User: Which surface does this minibinder cover on the peptidase S7 domain of the dengue virus type 3 polyprotein?

Target: SGVLWDVPSPPETQKAELEEGVYRIKQQGIFGKTQVGVGVQKEGVFHTMWHVTRGAVLTHNGKRLEPNWASVKKDLISYGGGWRLSAQWQKGEEVQVIAVEPGKNPKNFQTTPGTFQTTTGEIGAIALDFKPGTSGSPIINREGKVVGLYGNGVVTKNGGYVSGIAQTNAEPDGPTPE

Starting binder: MKNPPDLTPEEEQIIENAVKEAVEKIMDENNVDHVLIDQYYDGDELRVIVTLDDGREKEIRIRYDSKKKKLKVKVEDYDAKR

Predicted complex (target, then binder):
Amino acid sequence: SGVLWDVPSPPETQKAELEEGVYRIKQQGIFGKTQVGVGVQKEGVFHTMWHVTRGAVLTHNGKRLEPNWASVKKDLISYGGGWRLSAQWQKGEEVQVIAVEPGKNPKNFQTTPGTFQTTTGEIGAIALDFKPGTSGSPIINREGKVVGLYGNGVVTKNGGYVSGIAQTNAEPDGPTPE
Amino acid sequence: MKNPPDLTPEEEQIIENAVKEAVEKIMDENNVDHVLIDQYYDGDELRVIVTLDDGREKEIRIRYDSKKKKLKVKVEDYDAKR
């Protein structure tokens, strides 16, 4: 089987606990491992978008990580604890997307998101288009705090495409194990 | 290092057009004004998850064979338990 979670940091052999940072999420397919998304490790908790993993157990260096909190409505999920990303995007705030595209080194792209109304609420709308498998890449504010994850695109009848922000300041939908 | 298929810009455009066409058909068939999408590659197959306004999900699977210059597109209901 394959590893769903890959570490982009320098080699590390001594700790069981995952270092804070941005990680690629990989899924074993018929033809090898494919990056299906991106996630953020902070305060012992791994954060990503719900649709990237859909609640699947992740592995890292043979250790299982199980989902602990999720909101399908907000398209968010965390592993190893409740949500730790507390900063919130403010309308009109300039941000940077730390785009972790498959097969490329991470790069920061500056943008000022707009807004778009969906059936599940209003989302921040980014006019930057990254390669498939980039979902979950963190969006940071001027202070370097994660305010969102790069998420679903929106396609309209006239063929428009806008990528959204999944808001990170989420409360758990149910009990958080402590 | 794991990478998506090594496609030329022209081949990428062919795939993008196929995605647009499939998404437009889904929108027309379901009489909706917009959909949400997300994409990732599973080997040489592009998988596009389309979420409709009522929560139903469709999956578009696109494979382009660069040597044969053939495009295969399949659309089906998406099963969240994969």

Advisor: The site spans the protease's catalytic cleft and the strands and loops around it. All structures and outcomes here are a model's predictions, plausible but unconfirmed by experiment.

User: What comes of changing the binder's isoleucine 37 to tyrosine, aspartate 53 to leucine and glutamate 57 to aspartate?

Advisor: This candidate fares as poorly as the start, which remains the current lead. The changes lie in the first strand, a loop and the third strand, respectively, and neither design has a reliable placement on the target.

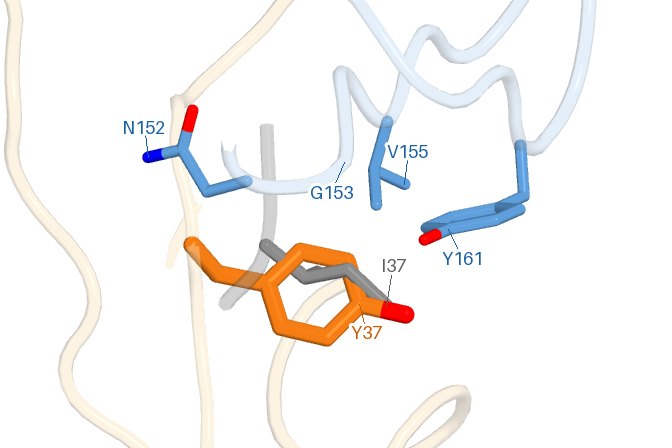
Isoleucine 37 to tyrosine is shown with the old side chain gray, the new one orange, and target Asn152, Gly153, Val155 and Tyr161 blue. The close-ups each come from a single predicted structure, whose polar contacts are dashed; the description keeps to bonds found in a majority of the models.

User: And aspartate 42 to glutamate?

Advisor: The prediction is just as poor. Lengthening this acidic side chain in the first strand is not enough to settle the binder.

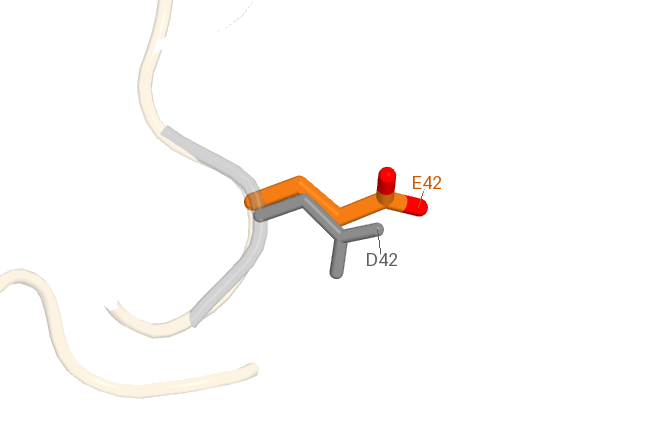
Aspartate 42 to glutamate appears with the old binder overlaid on the new pose and no target residue close enough to draw.

User: What about isoleucine 49 to aspartate?

Advisor: It ties with the start. A charge replaces a hydrophobic side chain in the second strand, and the binder's position stays uncertain.

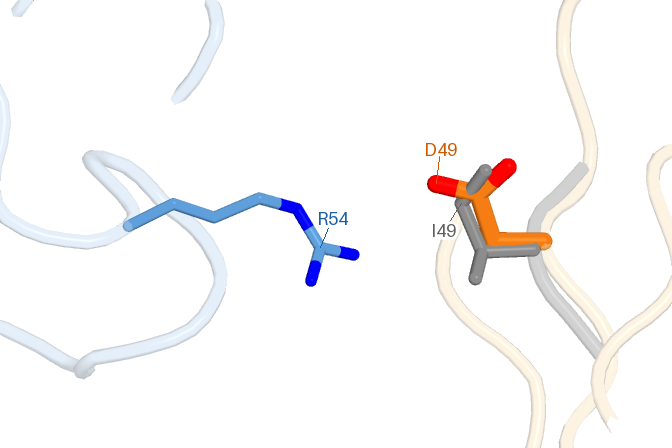
Isoleucine 49 to aspartate is shown with target Arg54.

User: How about aspartate 33 to threonine, leucine 36 to asparagine and tyrosine 40 to histidine?

Advisor: They bring no predicted gain. With a loop and the first strand altered, there is still no trustworthy interface to interpret.

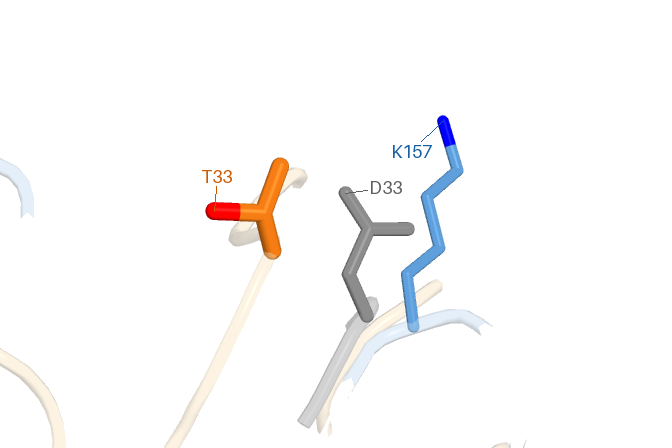
Aspartate 33 to threonine is drawn with target Lys157.

User: What does methionine 27 to glutamate do?

Advisor: The outlook stays equally weak. An extra acid on the first helix leaves the placement unresolved, so the start is still the current lead.

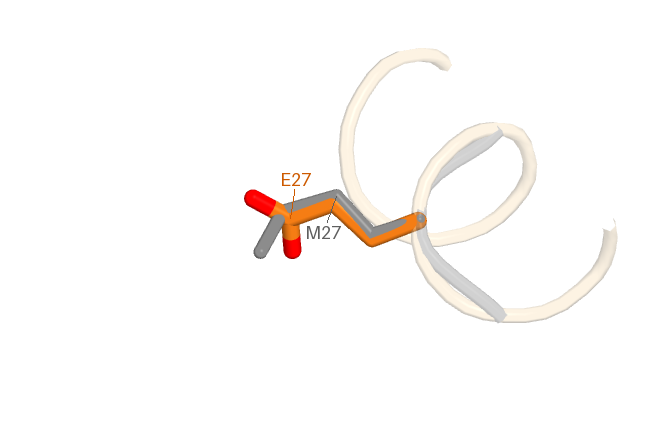
Methionine 27 to glutamate appears with the old binder superimposed on the new pose and no target residue in drawing range.

User: What about proline 5 to glutamate, aspartate 38 to arginine and aspartate 42 to glutamate?

Advisor: This candidate comes out far ahead in the prediction, and all three changes carry forward. The binder now has a defined position. Its loop residue Glu5 hydrogen-bonds to the backbone of target Gln35 and rests against target Pro102. In its first strand, Arg38 lies against target His51 and Glu42 forms a salt bridge with target Arg54.

Arginine plausibly suits the neighbourhood of target Asp75 better than another acid does. Still, no single change can take the credit, and Glu42 alone is insufficient.

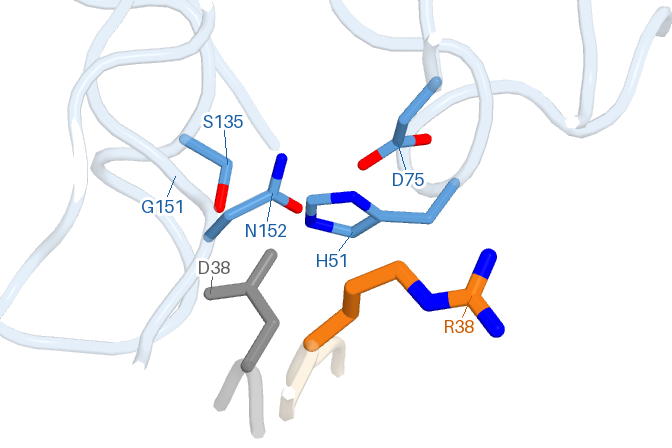
Aspartate 38 to arginine is shown among target His51, Asp75, Ser135, Gly151 and Asn152.

User: And valine 23 to leucine?

Advisor: It comes out about level and is not kept. Either side chain reaches from the helix to target Val155. Binder Asp28 gains a salt bridge with target Lys157 while binder Glu42 loses its own, possibly an even trade.

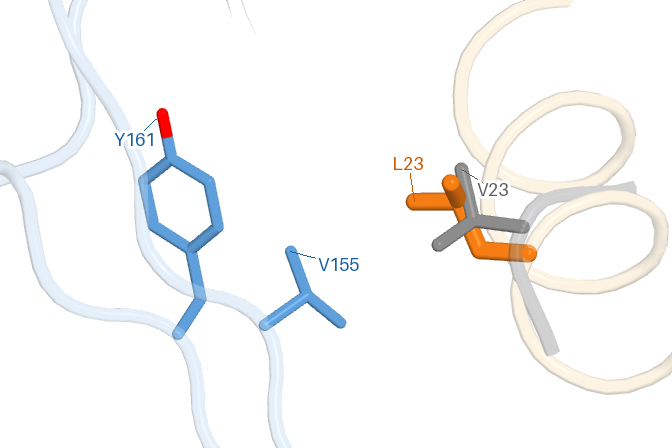
Valine 23 to leucine appears beside target Val155 and Tyr161.

User: How does histidine 34 to glutamate fare?

Advisor: The prediction hardly moves, so histidine stays. Both residues sit against target Phe116 and Thr156 from the first strand, suggesting that the ring is dispensable. A new salt bridge between binder Arg38 and target Asp75 brings no evident advantage.

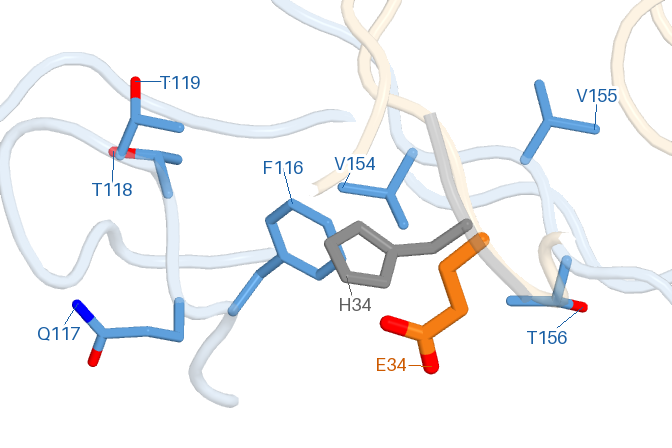
Histidine 34 to glutamate is drawn with target residues including Phe116 and Thr156.

User: What of valine 23 to isoleucine, tyrosine 40 to isoleucine and glutamate 42 to aspartate?

Advisor: Together they roughly match the current lead, which stands. Binder Ile23 still meets target Val155. Binder Ile40 keeps target His51 but exchanges target Arg54 for Val36 and Val52. The binder's shorter Asp42 retains the salt bridge and adds a hydrogen bond to target Gln27. Contacts lost near the binder's N-terminus may offset the gains.

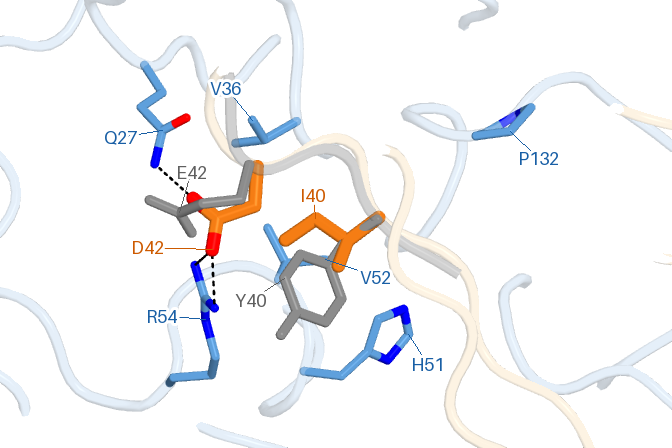
Tyrosine 40 to isoleucine and glutamate 42 to aspartate appear with target Gln27, Val36, His51, Val52, Arg54 and Pro132.

User: And aspartate 53 to proline?

Advisor: Proline comes out slightly ahead in the prediction and joins the current lead. The aspartate only grazes target Thr119, whereas the proline's backbone hydrogen-bonds to it. The rigid ring may hold this binder loop in a suitable shape.

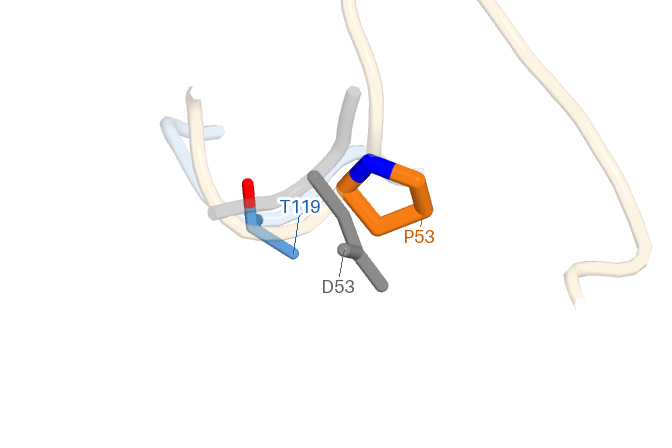
Aspartate 53 to proline is shown beside target Thr119.

User: What happens with lysine 20 to glutamate?

Advisor: It is essentially a draw, and lysine stays. This helix position shifts its contact from target Tyr161 to Gly160. The sign of its charge seems to matter little.

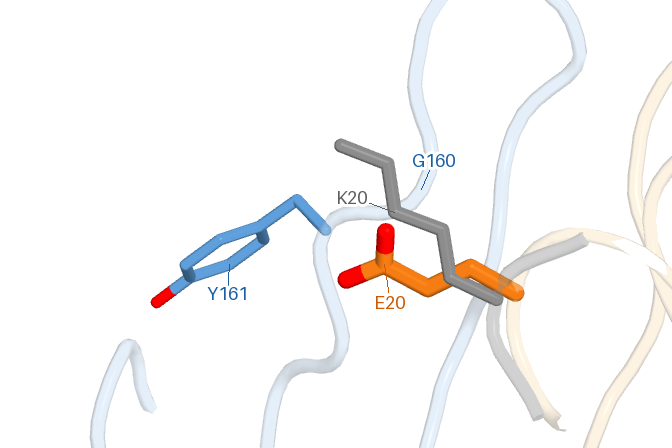
Lysine 20 to glutamate appears with target Gly160 and Tyr161.

User: How about histidine 34 to leucine?

Advisor: That comes out behind in the prediction and is dropped. Leucine keeps target Phe116 but trades target Thr156 for Val154. Elsewhere, the bonds to target Arg54 and Thr119 disappear, and binder Lys81 approaches the like-charged target Lys73. Since glutamate is tolerated, position 34 may prefer a polar side chain.

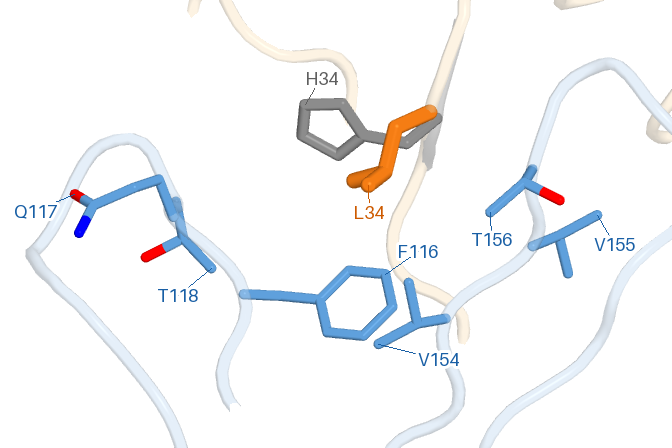
Histidine 34 to leucine is drawn with target residues including Phe116, Val154 and Thr156.

User: And glutamate 5 to threonine?

Advisor: The prediction puts it behind, so glutamate remains. Threonine touches target Pro102 and Gly103 but gives up target Thr34 and the hydrogen bond to target Gln35, perhaps because it is too short. Binder Asn3 also loses its hydrogen bond to target Thr34.

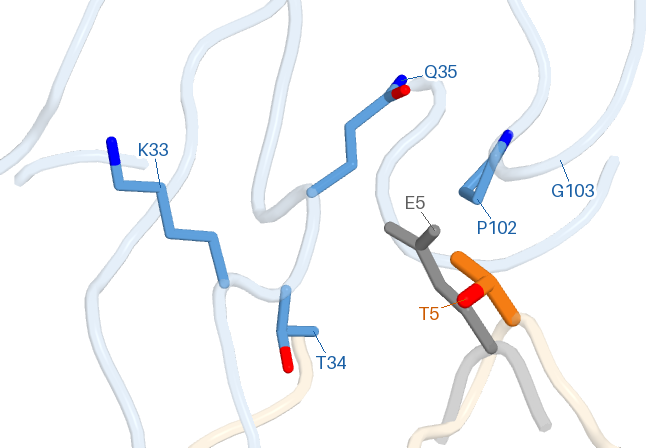
Glutamate 5 to threonine is shown with target Lys33, Thr34, Gln35, Pro102 and Gly103.

User: What does lysine 20 to valine do?

Advisor: This candidate falls behind in the prediction and is set aside. Lysine lies against target Tyr161, while valine finds no lasting partner, and the bonds to target Arg54 and Thr119 are lost. Lysine and glutamate are both longer and better suited to a helix than valine, which could explain the pattern.

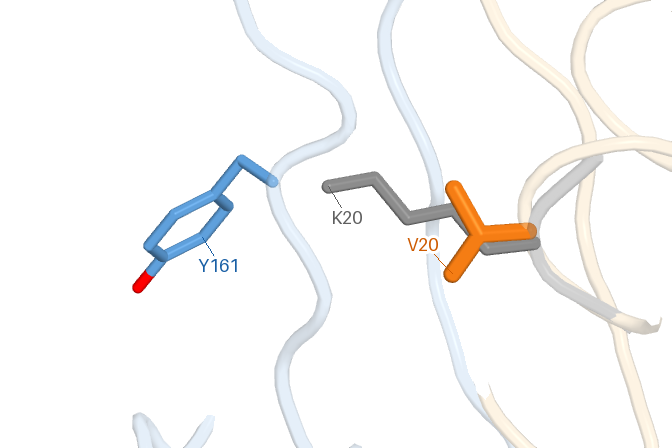
Lysine 20 to valine appears with target Tyr161.

User: What about lysine 2 to phenylalanine, proline 4 to leucine and leucine 36 to threonine?

Advisor: They come out far behind in the prediction, and none is kept. In the binder's N-terminal loop, position 2 only brushes target Phe31 either way, while Leu4 loses proline's contact with target Thr34. In its first strand, Thr36 merely skims target Gly153 and Val154, where leucine sits against Val154. Two parts of the interface seem to loosen at once, but the blame cannot be assigned to one change.

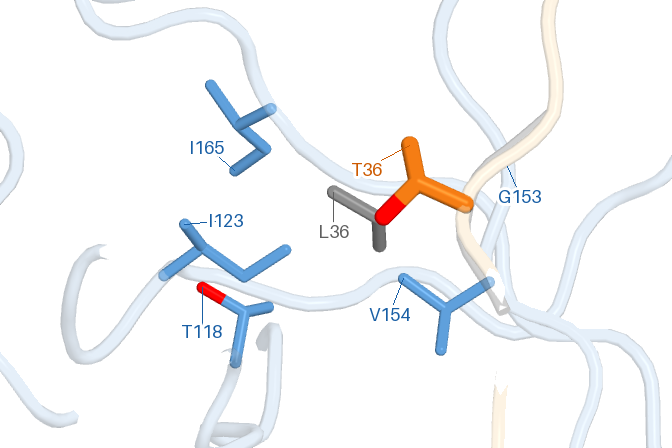
Leucine 36 to threonine is shown among target Thr118, Ile123, Gly153, Val154 and Ile165.

User: And asparagine 3 to leucine?

Advisor: Leucine ends up behind in the prediction, so asparagine stays. From the binder's loop, Asn3 hydrogen-bonds to target Thr34 and the backbone of target Lys33. Leucine's side chain cannot make such bonds and only grazes that stretch, which probably accounts for the setback.

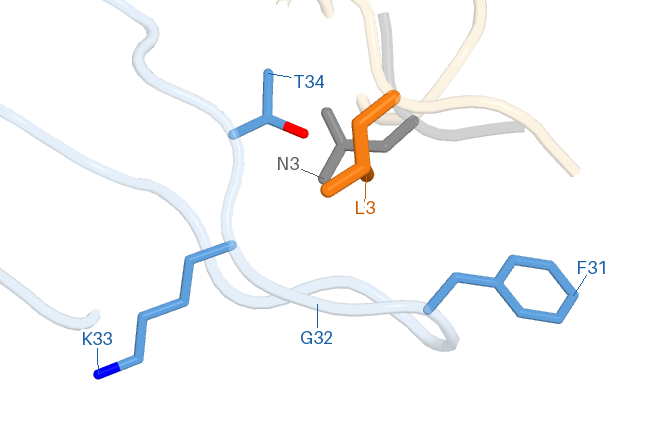
Asparagine 3 to leucine appears beside target Phe31, Gly32, Lys33 and Thr34.

User: How does valine 35 to methionine fare?

Advisor: It edges slightly ahead in the prediction and becomes the current lead. Both residues pair the first strand's backbone with that of target Val155, but methionine also nestles against that valine. Its longer, flexible side chain probably supplies the extra reach.

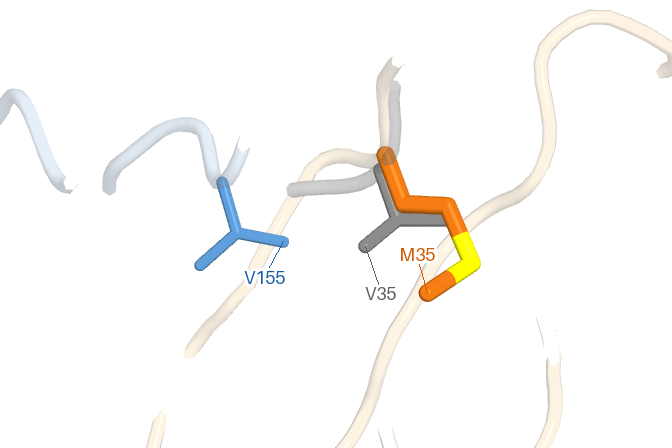
Valine 35 to methionine is drawn with target Val155.

User: What about aspartate 44 to tryptophan?

Advisor: The two designs are about even, and aspartate stays. This loop position moves from target Phe31 to Ile30. Binder Arg38 gains a salt bridge with target Asp75 while binder Asn3 loses its hydrogen bonds, so the effects may cancel.

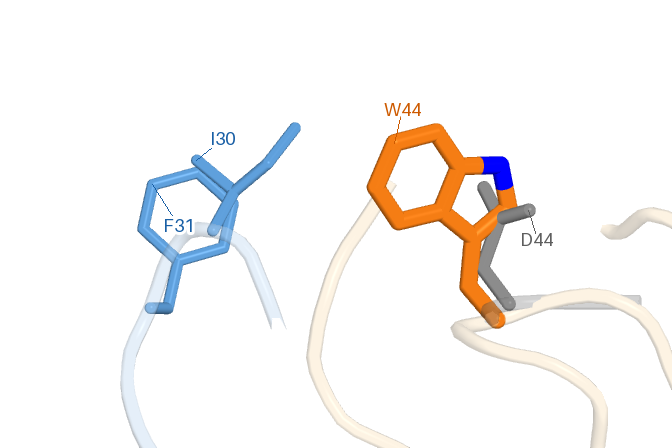
Aspartate 44 to tryptophan appears with target Ile30 and Phe31.

User: Which design is best overall?

Advisor: The one carrying Glu5, Met35, Arg38, Glu42 and Pro53 comes out far ahead of the start, with a confidently predicted interface.

Its sequence: MKNPEDLTPEEEQIIENAVKEAVEKIMDENNVDHMLIRQYYEGDELRVIVTLPDGREKEIRIRYDSKKKKLKVKVEDYDAKR

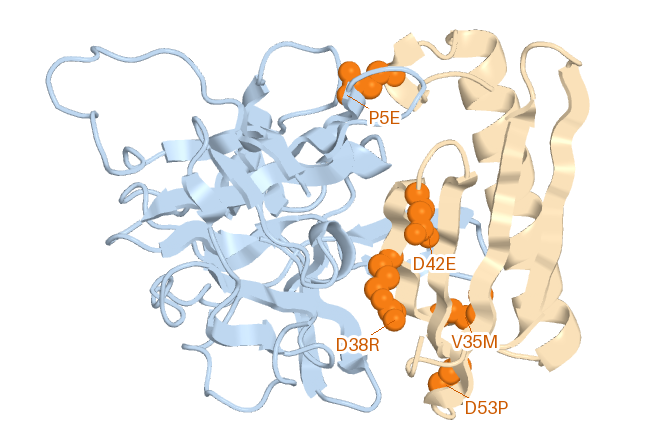
The whole complex shows the target in pale blue and the binder in pale orange, with side chains that differ from the start as orange spheres.

User: What does this target want from a binder?

Advisor: The predictions favor backbone pairing of binder positions 33, 35 and 37 with target Lys157, Val155 and Gly153, supported by hydrophobic binder residues Val23, Met35 and Ile37 around target Val155. Binder Gln39, Tyr41 and Leu46 cover target Pro132.

The largest predicted gain comes from a combination: arginine at 38 against target His51, an acid at 42 facing target Arg54, and glutamate at 5 reaching the backbone of target Gln35. The predictions also favor a hydrogen-bonding asparagine at 3, a long polar side chain at 20, a polar one at 34 and, slightly, proline at 53, although positions 20 and 53 show no steady target contact in the best design.

They argue against leucine at 3 or 34, threonine at 5, valine at 20, and the combination of phenylalanine at 2, leucine at 4 and threonine at 36.